Substitutions in a nanobody directed at a DUF4363 family protein

An arginine on one helix of the target, a DUF4363 family protein from an Acidimicrobiia bacterium, lies among aromatic, polar and acidic side chains of the starting nanobody. The structures and binding outcomes described here are computational predictions, and none comes from an assay.

Target sequence: MSATRLRGLVASTLVVLVLSSCSAARPSWEVWDLTWATAQSAVPSASALVASGESGLCDSGLAQLRSIRSDLVPTPEPLLDETMNDWIETAEAALFACPPINDESYEAAFAELDQLEAAIESLIAGR

Starting nanobody sequence: QVQLQESGGGLVQAGGSLRLSCAASGSIASLDYVGWYRQAPGKLRELVAAIISDGRIRYADSVKGRFTISRDNAKNTVYLQMNSLKAEDTAVYYCNASEKVGGYSYDYWGQGTQVTVSS

Structure prediction before any mutation:
């Protein structure tokens, strides 16, 4: 009769359950890179929007971005979180304000997106 | 923090009307974005209508003049009045909202309500 085996099995089970409940919220770079690429594709360039003259690109981009935004923050790197959040807010504002647009605030939002994307890409490159 | 629950979906004949409701567990006055989205089988989710905190409203071109989004802060509810319904309006309709807390934007989705428009 092995009372020691029964106590060992119970202890192993409890340790596994405790470890499973403490997992971190941050995604891997591999997963997050795909989400980031999807987010970038959801936001057409300002020139593409002007050339198309259609609000449909903005509507589909806004829907796509809204569906994935909770996967963009937190990022794999805490230093990236604030800049990513700023990008999300600026992108949604730009898509919401989109065509028929020659609004100065729309153009300013896309210029800010270019700057935020450059900052994000710089942080990614430093990994 | 915020829970969203849609209601008011169902089966309706073409040309008919439905009113969708989205009840929020917190004050919707504090939300900086509320909106309705829809997804038909085999299609991507698409915007229907949204209101941002400054009161600007966006409608998809396909629903302009037929649908009206509104909010009732006293009842913590967002509405979508859908008139002159067409078969192409058949979809699952989702309520979506966001709020800003501590410099971060938090996103919430309801579980969806089915709208079926019969011809």
């Amino acid at each position: 009769m092995s009372a020691t085996r029964l106590r060992g099995l119970v202890a192993s089970t409890l340790v596994v359950l405790v470890l499973s409940s403490c997992s971190a919220a941050r995604p891997s770079w591999e997963v997050w890179d795909l989400t980031w690429a999807t987010a970038q594709s959801a936001v057409p360039s300002a020139s593409a929007l002007v050339a198309s003259g259609e609000s449909g690109l903005c509507d589909s981009g806004l829907a796509q971005l809204r569906s994935i935004r909770s996967d963009l923050v937190p990022t794999p790197e805490p230093l990236l979180d604030e800049t990513m959040n700023d990008w999300i807010e600026t992108a949604e504002a730009a898509l919401f304000a989109c065509p028929p647009i020659n609004d100065e605030s729309y153009e300013a939002a896309f210029a800010e997106l270019d700057q935020l994307e450059a900052a994000i890409e710089s942080l990614i490159a430093g990994r | 923090q915020v829970q969203l629950q849609e209601s008011g979906g169902g089966l309706v004949q073409a040309g008919g009307s439905l009113r969708l409701s989205c009840a929020a567990s917190g004050s919707i006055a504090s939300l900086d974005y509320v909106g309705w989205y829809r997804q038909a089988p085999g299609k991507l989710r698409e915007l229907v209508a949204a209101i941002i905190s400054d009161g600007r409203i966006r409608y998809a071109d396909s629903v302009k003049g037929r649908f009206t989004i509104s909010r009732d802060n006293a009842k913590n509810t967002v509405y979508l009045q859908m008139n002159s319904l067409k078969a192409e309006d058949t979809a699952v309709y989702y309520c979506n909202a966001s709020e800003k807390v501590g410099g971060y934007s938090y996103d919430y989705w309801g579980q969806g309500t089915q709208v079926t428009v019969s011809s």

Residues are numbered sequentially along each chain, not by an antibody scheme. The arginine is target R66, which meets nanobody Y33, N96, S98, D107 and W109. Nanobody CDR2 lies against target F96 and D59, while CDR3 extends over target R69, N85 and E89. Substitutions are always in the nanobody, and each design is compared with the parent sequence, meaning the best one so far.

Design 1. Status of A50I, R58V and G103H: predicted affinity is greatly diminished versus the parent sequence. The variant has no reliable pose. In the parent, CDR2 residue R58 forms a salt bridge with target D59, hydrogen bonds to the backbone of target F96 and C98, and packs against F96. Valine cannot supply those polar bonds. However, A50, which grazes F96, and G103, whose backbone bonds to target N85, also become bulkier, so the cause is not isolated. The set is dropped.

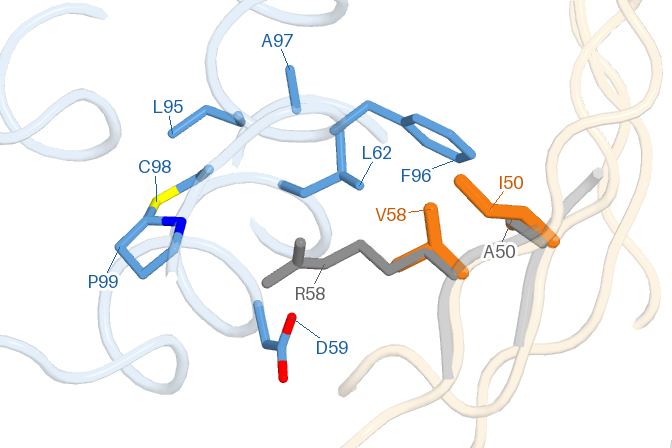
R58V and A50I are overlaid on the parent pose near target D59, F96 and C98, with old side chains gray, new ones orange and target residues blue. In every panel, a dashed line is a polar contact in that particular model; the description keeps to bonds found in a majority of the models.

Design 2. Consider S98A, G103A and S105K, which together are predicted to worsen binding sharply. No dependable pose emerges. These CDR3 changes remove the hydroxyls through which S98 bonds to target R66 and S105 to target R69, and add a methyl group at the glycine beside target N85. A lysine near R69 could be repelled, but its share of the loss is unknown. None is kept.

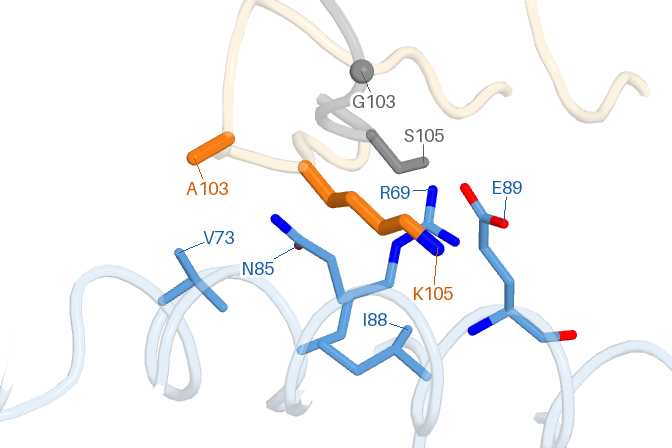
S105K and G103A are shown with target R69, N85 and E89.

Design 3. According to the model, Y33R likely has little effect on binding. The CDR1 tyrosine lies against target R66, whereas the arginine forms a salt bridge with target E92 and brings a like charge close to R66. Attraction and repulsion may roughly cancel. Elsewhere, nanobody R45 and L47 gain contacts with target A63 and D59, respectively, while D107 stops packing on target R69. The parent keeps Y33.

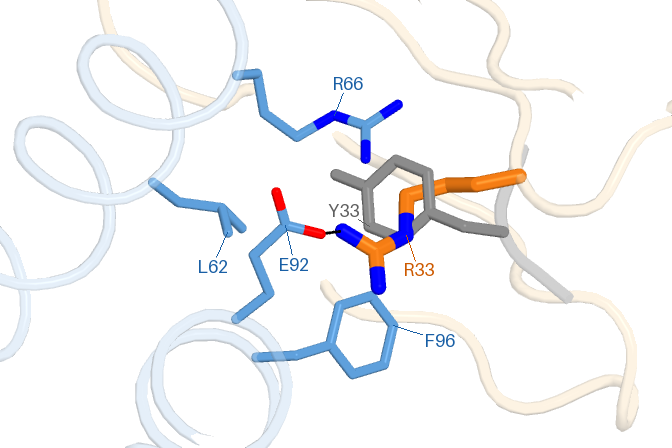
Y33R is shown with target R66, E92 and F96.

Design 4. Status of N96Y: predicted affinity falls far below that of the parent sequence. Nanobody N96, at the base of CDR3, hydrogen bonds to target R66. The tyrosine variant cannot be placed with confidence, which suggests that a large ring does not fit where the compact amide meets the arginine. N96 stays.

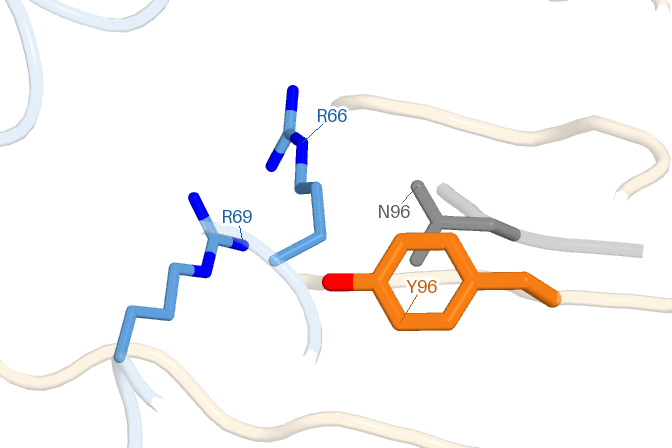
N96Y is shown beside target R66 and R69.

Design 5. Consider S98N, which tends to worsen predicted binding. The serine hydrogen bonds to target R66, and asparagine could in principle do the same, yet the variant's pose is uncertain. The longer side chain may be hard to accommodate so close to the arginine. It is not adopted.

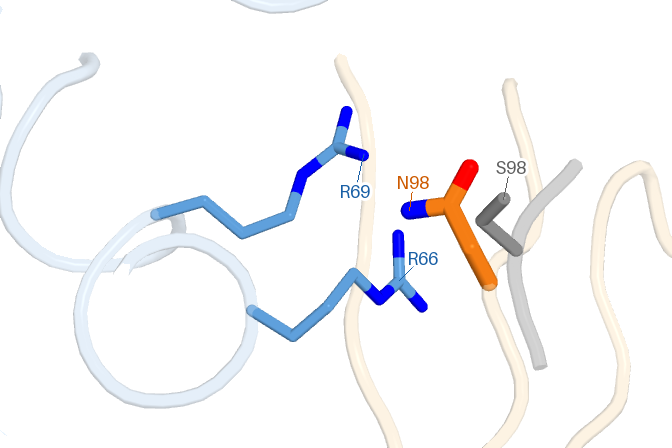
S98N is shown beside target R66 and R69.

Design 6. From what the model says, R58T likely diminishes binding severely. No reliable complex is obtained. Threonine is polar, but it is uncharged and probably too short to bridge target D59 and the backbone of F96 and C98 as the arginine does. The parent keeps R58.

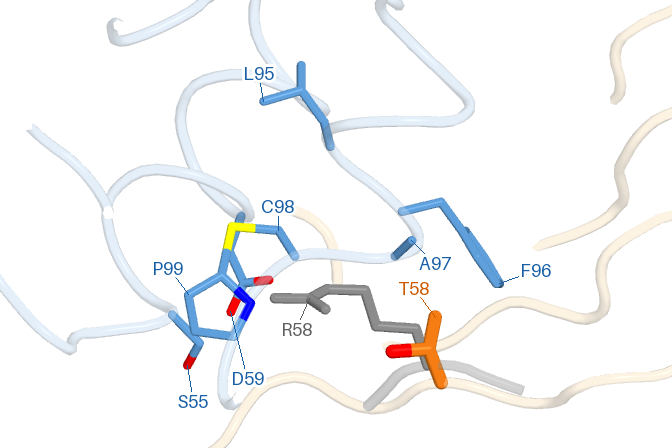
R58T is overlaid on the parent pose near target D59, F96 and C98.

Design 7. Status of S98Y: predicted affinity is much lower than in the parent sequence. Tyrosine keeps a hydroxyl but carries it far from the place where serine bonds to target R66, and the binding mode is unresolved. Together with S98N, this suggests that position 98 has little spare room. The substitution is discarded.

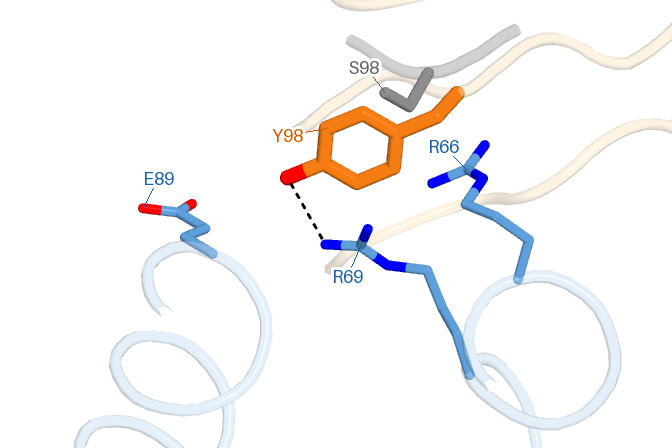
S98Y is shown with target R66, R69 and E89.

Design 8. Consider I52Y, which is expected to weaken binding. Both the isoleucine and the tyrosine at this CDR2 position pack against target F96, so the contacts do not explain the decline. The smaller aliphatic side chain may simply fit the ring better. I52 remains.

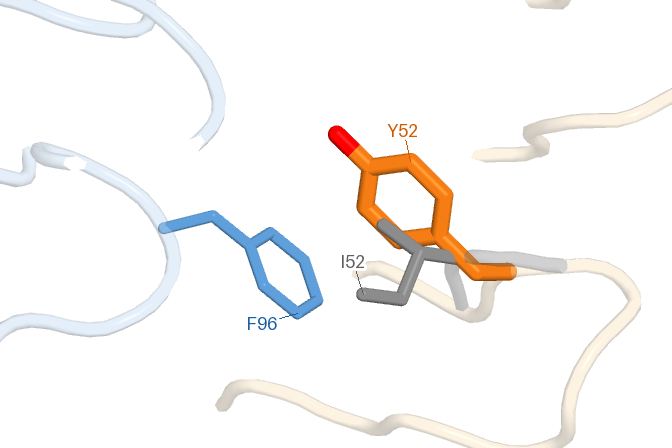
I52Y is shown against target F96.

Design 9. In the model, Y33D, S98W and K100R together likely diminish binding by a wide margin. The variant lacks a credible pose. In the parent, Y33 packs on target R66, S98 hydrogen bonds to it, and K100 forms a salt bridge with target E89. Aspartate and arginine offer suitable charges for those partners, while tryptophan repeats the enlargement at position 98. Crowding is plausible but not isolated, and all three are dropped.

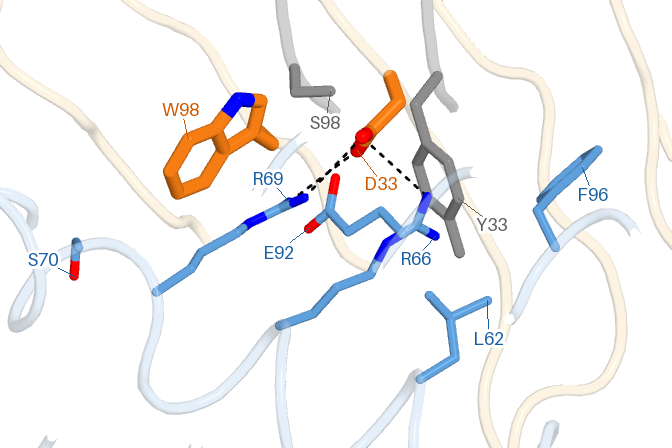
S98W and Y33D are shown with target R66, R69, E92 and F96.

Design 10. Status of Y33F, G103L and S105A: predicted affinity stays about level with the parent sequence. F33 still covers target R66 and also reaches F96. L103 exchanges the glycine's backbone bond to target N85 for packing against D81, E82 and N85, and A105 touches target R69 without the serine's hydrogen bond. Nanobody Y37, S98 and K100 gain hydrogen bonds to R66, R69 and N85, respectively. The new contacts may offset those lost, and the parent is unchanged.

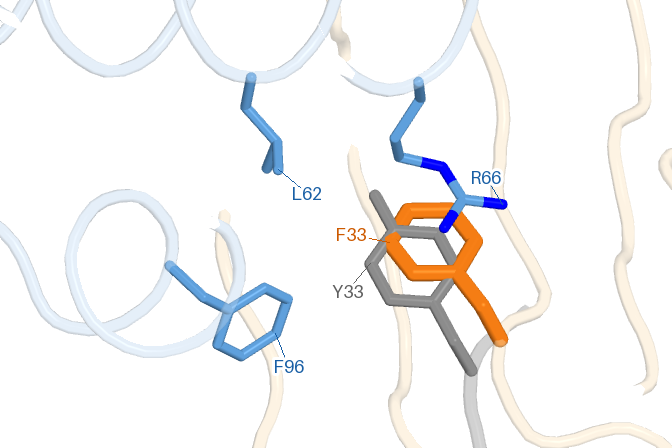
Y33F is shown with target L62, R66 and F96.

Design 11. Consider R58V alone, which is predicted to worsen binding greatly. As with threonine, no trustworthy pose results. The arginine's salt bridge to target D59 and its backbone bonds near F96 therefore appear to anchor CDR2, and this substitution could by itself account for design 1. R58 is retained.

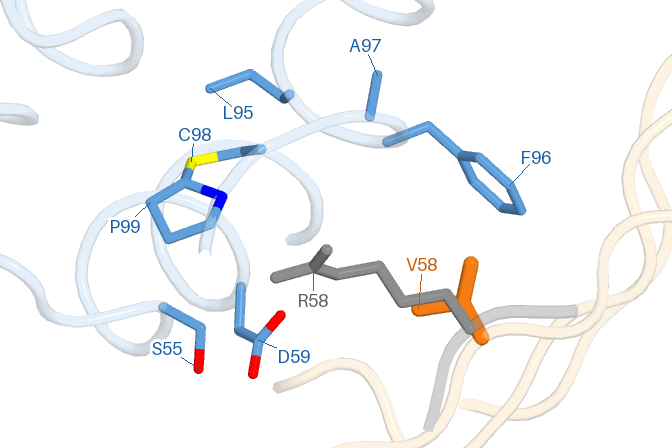
R58V is overlaid on the parent pose near target D59, F96 and C98.

Design 12. From what the model says, Y104L likely enhances binding. The CDR3 tyrosine rests on target V73, whereas the leucine rests on target N85, and framework residue Y37 gains packing against target R66. The smaller side chain may let the loop settle more closely on the helix bearing N85. This design becomes the parent sequence.

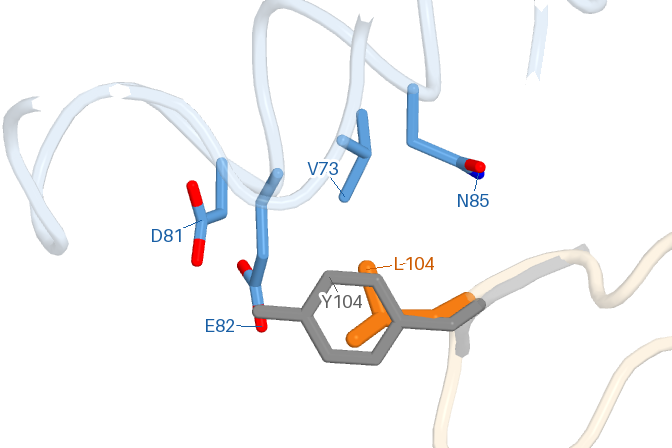
Y104L is shown with target V73, D81, E82 and N85.

Design 13. Status of R56Y, S98N and S105F: predicted affinity drops steeply from the parent sequence. The pose is again indeterminate. In this parent, nanobody R56 only brushes target F96 and A97, and S98 only brushes target R66 and R69. S105 bonds to R69 and, through its backbone, to target N85. Phenylalanine removes that serine's hydroxyl, and S98N is unfavorable alone in design 5, so several causes are possible. The set is discarded.

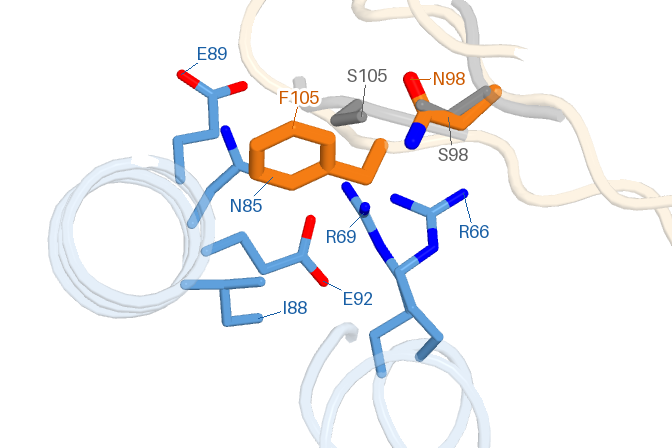
S105F and S98N are overlaid on the parent pose near target R66, R69, N85 and E89.

Design 14. Consider I52V, L104Y and S105T, which together tend to leave predicted binding unchanged. V52 keeps the contact with target F96, which nanobody R56 now joins. The restored Y104 lies on target N85, as the leucine does. T105 hydrogen bonds to and packs against target R69 and E89, although the serine's backbone bond to N85 is absent. A gain from threonine could be masking a cost from tyrosine, but the effects cannot be separated. The parent stands.

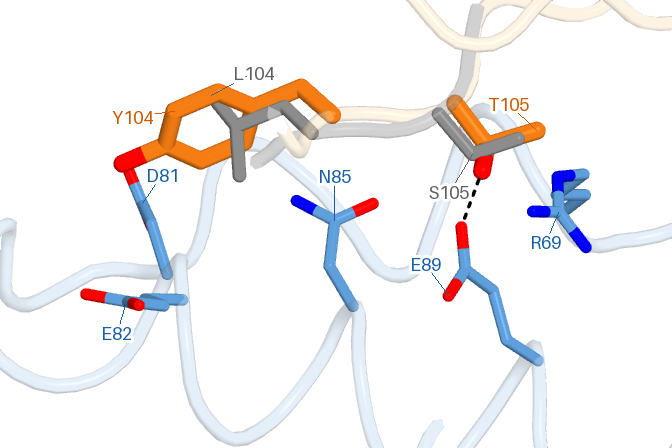
S105T and L104Y are shown with target R69, N85 and E89.

Design 15. According to the model, A50P likely enhances binding. The alanine makes only marginal contact with target F96, while the proline ring packs against it. Nanobody R56 also closes on F96, and framework residue L47 reaches target L62. Proline probably fills a small hydrophobic gap and may also stiffen the start of CDR2. A50P joins Y104L in the parent sequence.

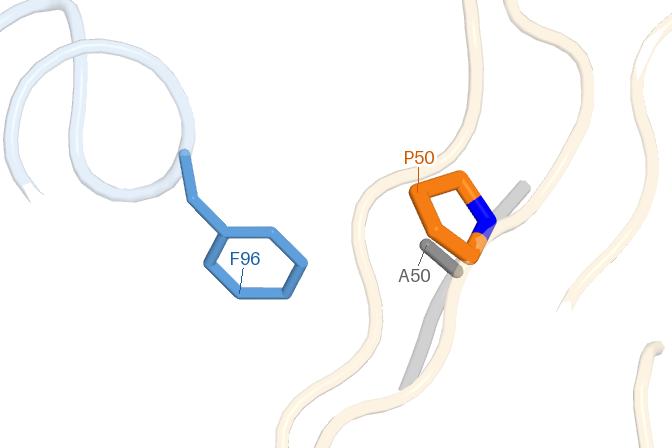
A50P is shown against target F96.

Design 16. Status of S98G, G102S and S105T: predicted affinity is far lower than in the parent sequence. The variant has no well-defined pose. In the current parent, S98 bonds to target R66, and S105 bonds to target R69, E89 and N85. G102 has no steady target contact, but glycine permits backbone angles that serine disfavors, so the shape of CDR3 could be affected. No single change can be blamed, and none is kept.

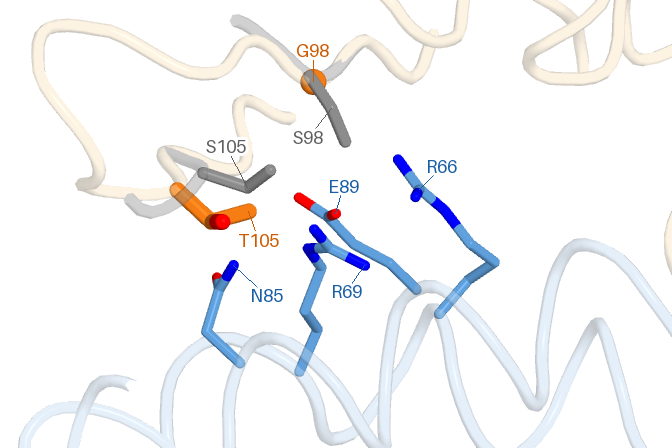
S105T and S98G are overlaid on the parent pose near target R66, R69, N85 and E89.

Design 17. Consider V34M, S98G and S105T, which together are predicted to improve binding. T105 packs on target R69, hydrogen bonds to E89, and makes backbone bonds with R69 and N85. G98 has no steady target contact, and neither does CDR1 position 34 before or after substitution. Nanobody N96 also loses its bond to target R66, while Y37 switches from packing on R66 to hydrogen bonding with it. R58 loses its bond to target C98. The contrast with design 16 suggests that G102S is harmful, that V34M helps indirectly, or both. All three substitutions are carried forward.

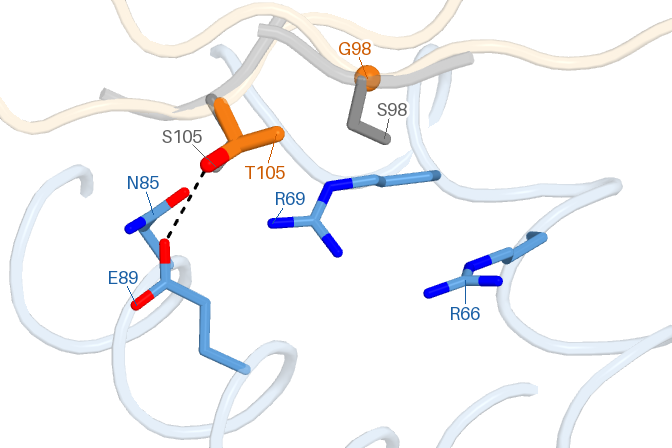
S105T and S98G are shown with target R66, R69, N85 and E89.

Design 17 is the best overall, with a confidently modelled interface and predicted binding far better than that of the starting nanobody. It carries V34M, A50P, S98G, Y104L and S105T.

Final nanobody sequence: QVQLQESGGGLVQAGGSLRLSCAASGSIASLDYMGWYRQAPGKLRELVAPIISDGRIRYADSVKGRFTISRDNAKNTVYLQMNSLKAEDTAVYYCNAGEKVGGLTYDYWGQGTQVTVSS

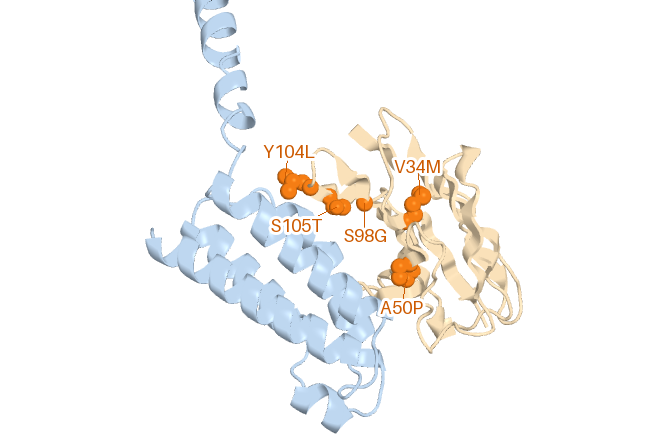
The whole final complex is shown with the target pale blue, the nanobody pale orange and the side chains that differ from the start as orange spheres.

The predictions favor a binder that engages three parts of this target. At target D59 and F96, they favor a long, positively charged side chain at nanobody position 58, where arginine pairs with the acid and bonds to the F96 backbone. Compact hydrophobic residues, P50 and I52, suit the F96 ring. Valine or threonine at 58 and tyrosine at 52 are disfavored.

Around target R66, the preferred arrangement has nanobody Y33 and W109 packing against the arginine and Y37 hydrogen bonding to it, although position 33 tolerates some variation. Position 98 is best kept small, as serine or, in the final combination, glycine, and a large ring at 96 is best avoided. The hydrogen bonds from these two positions are absent in the final design, so size appears to matter more.

Along target R69, N85 and E89, the predictions favor leucine at nanobody position 104 and a small residue at 105, where threonine combines packing with hydrogen bonding. K100 pairs with E89, and the G103 backbone bonds to N85. Lysine or phenylalanine at 105 and serine at 102 appear only in combinations with poor predicted binding, so the case against each is less certain.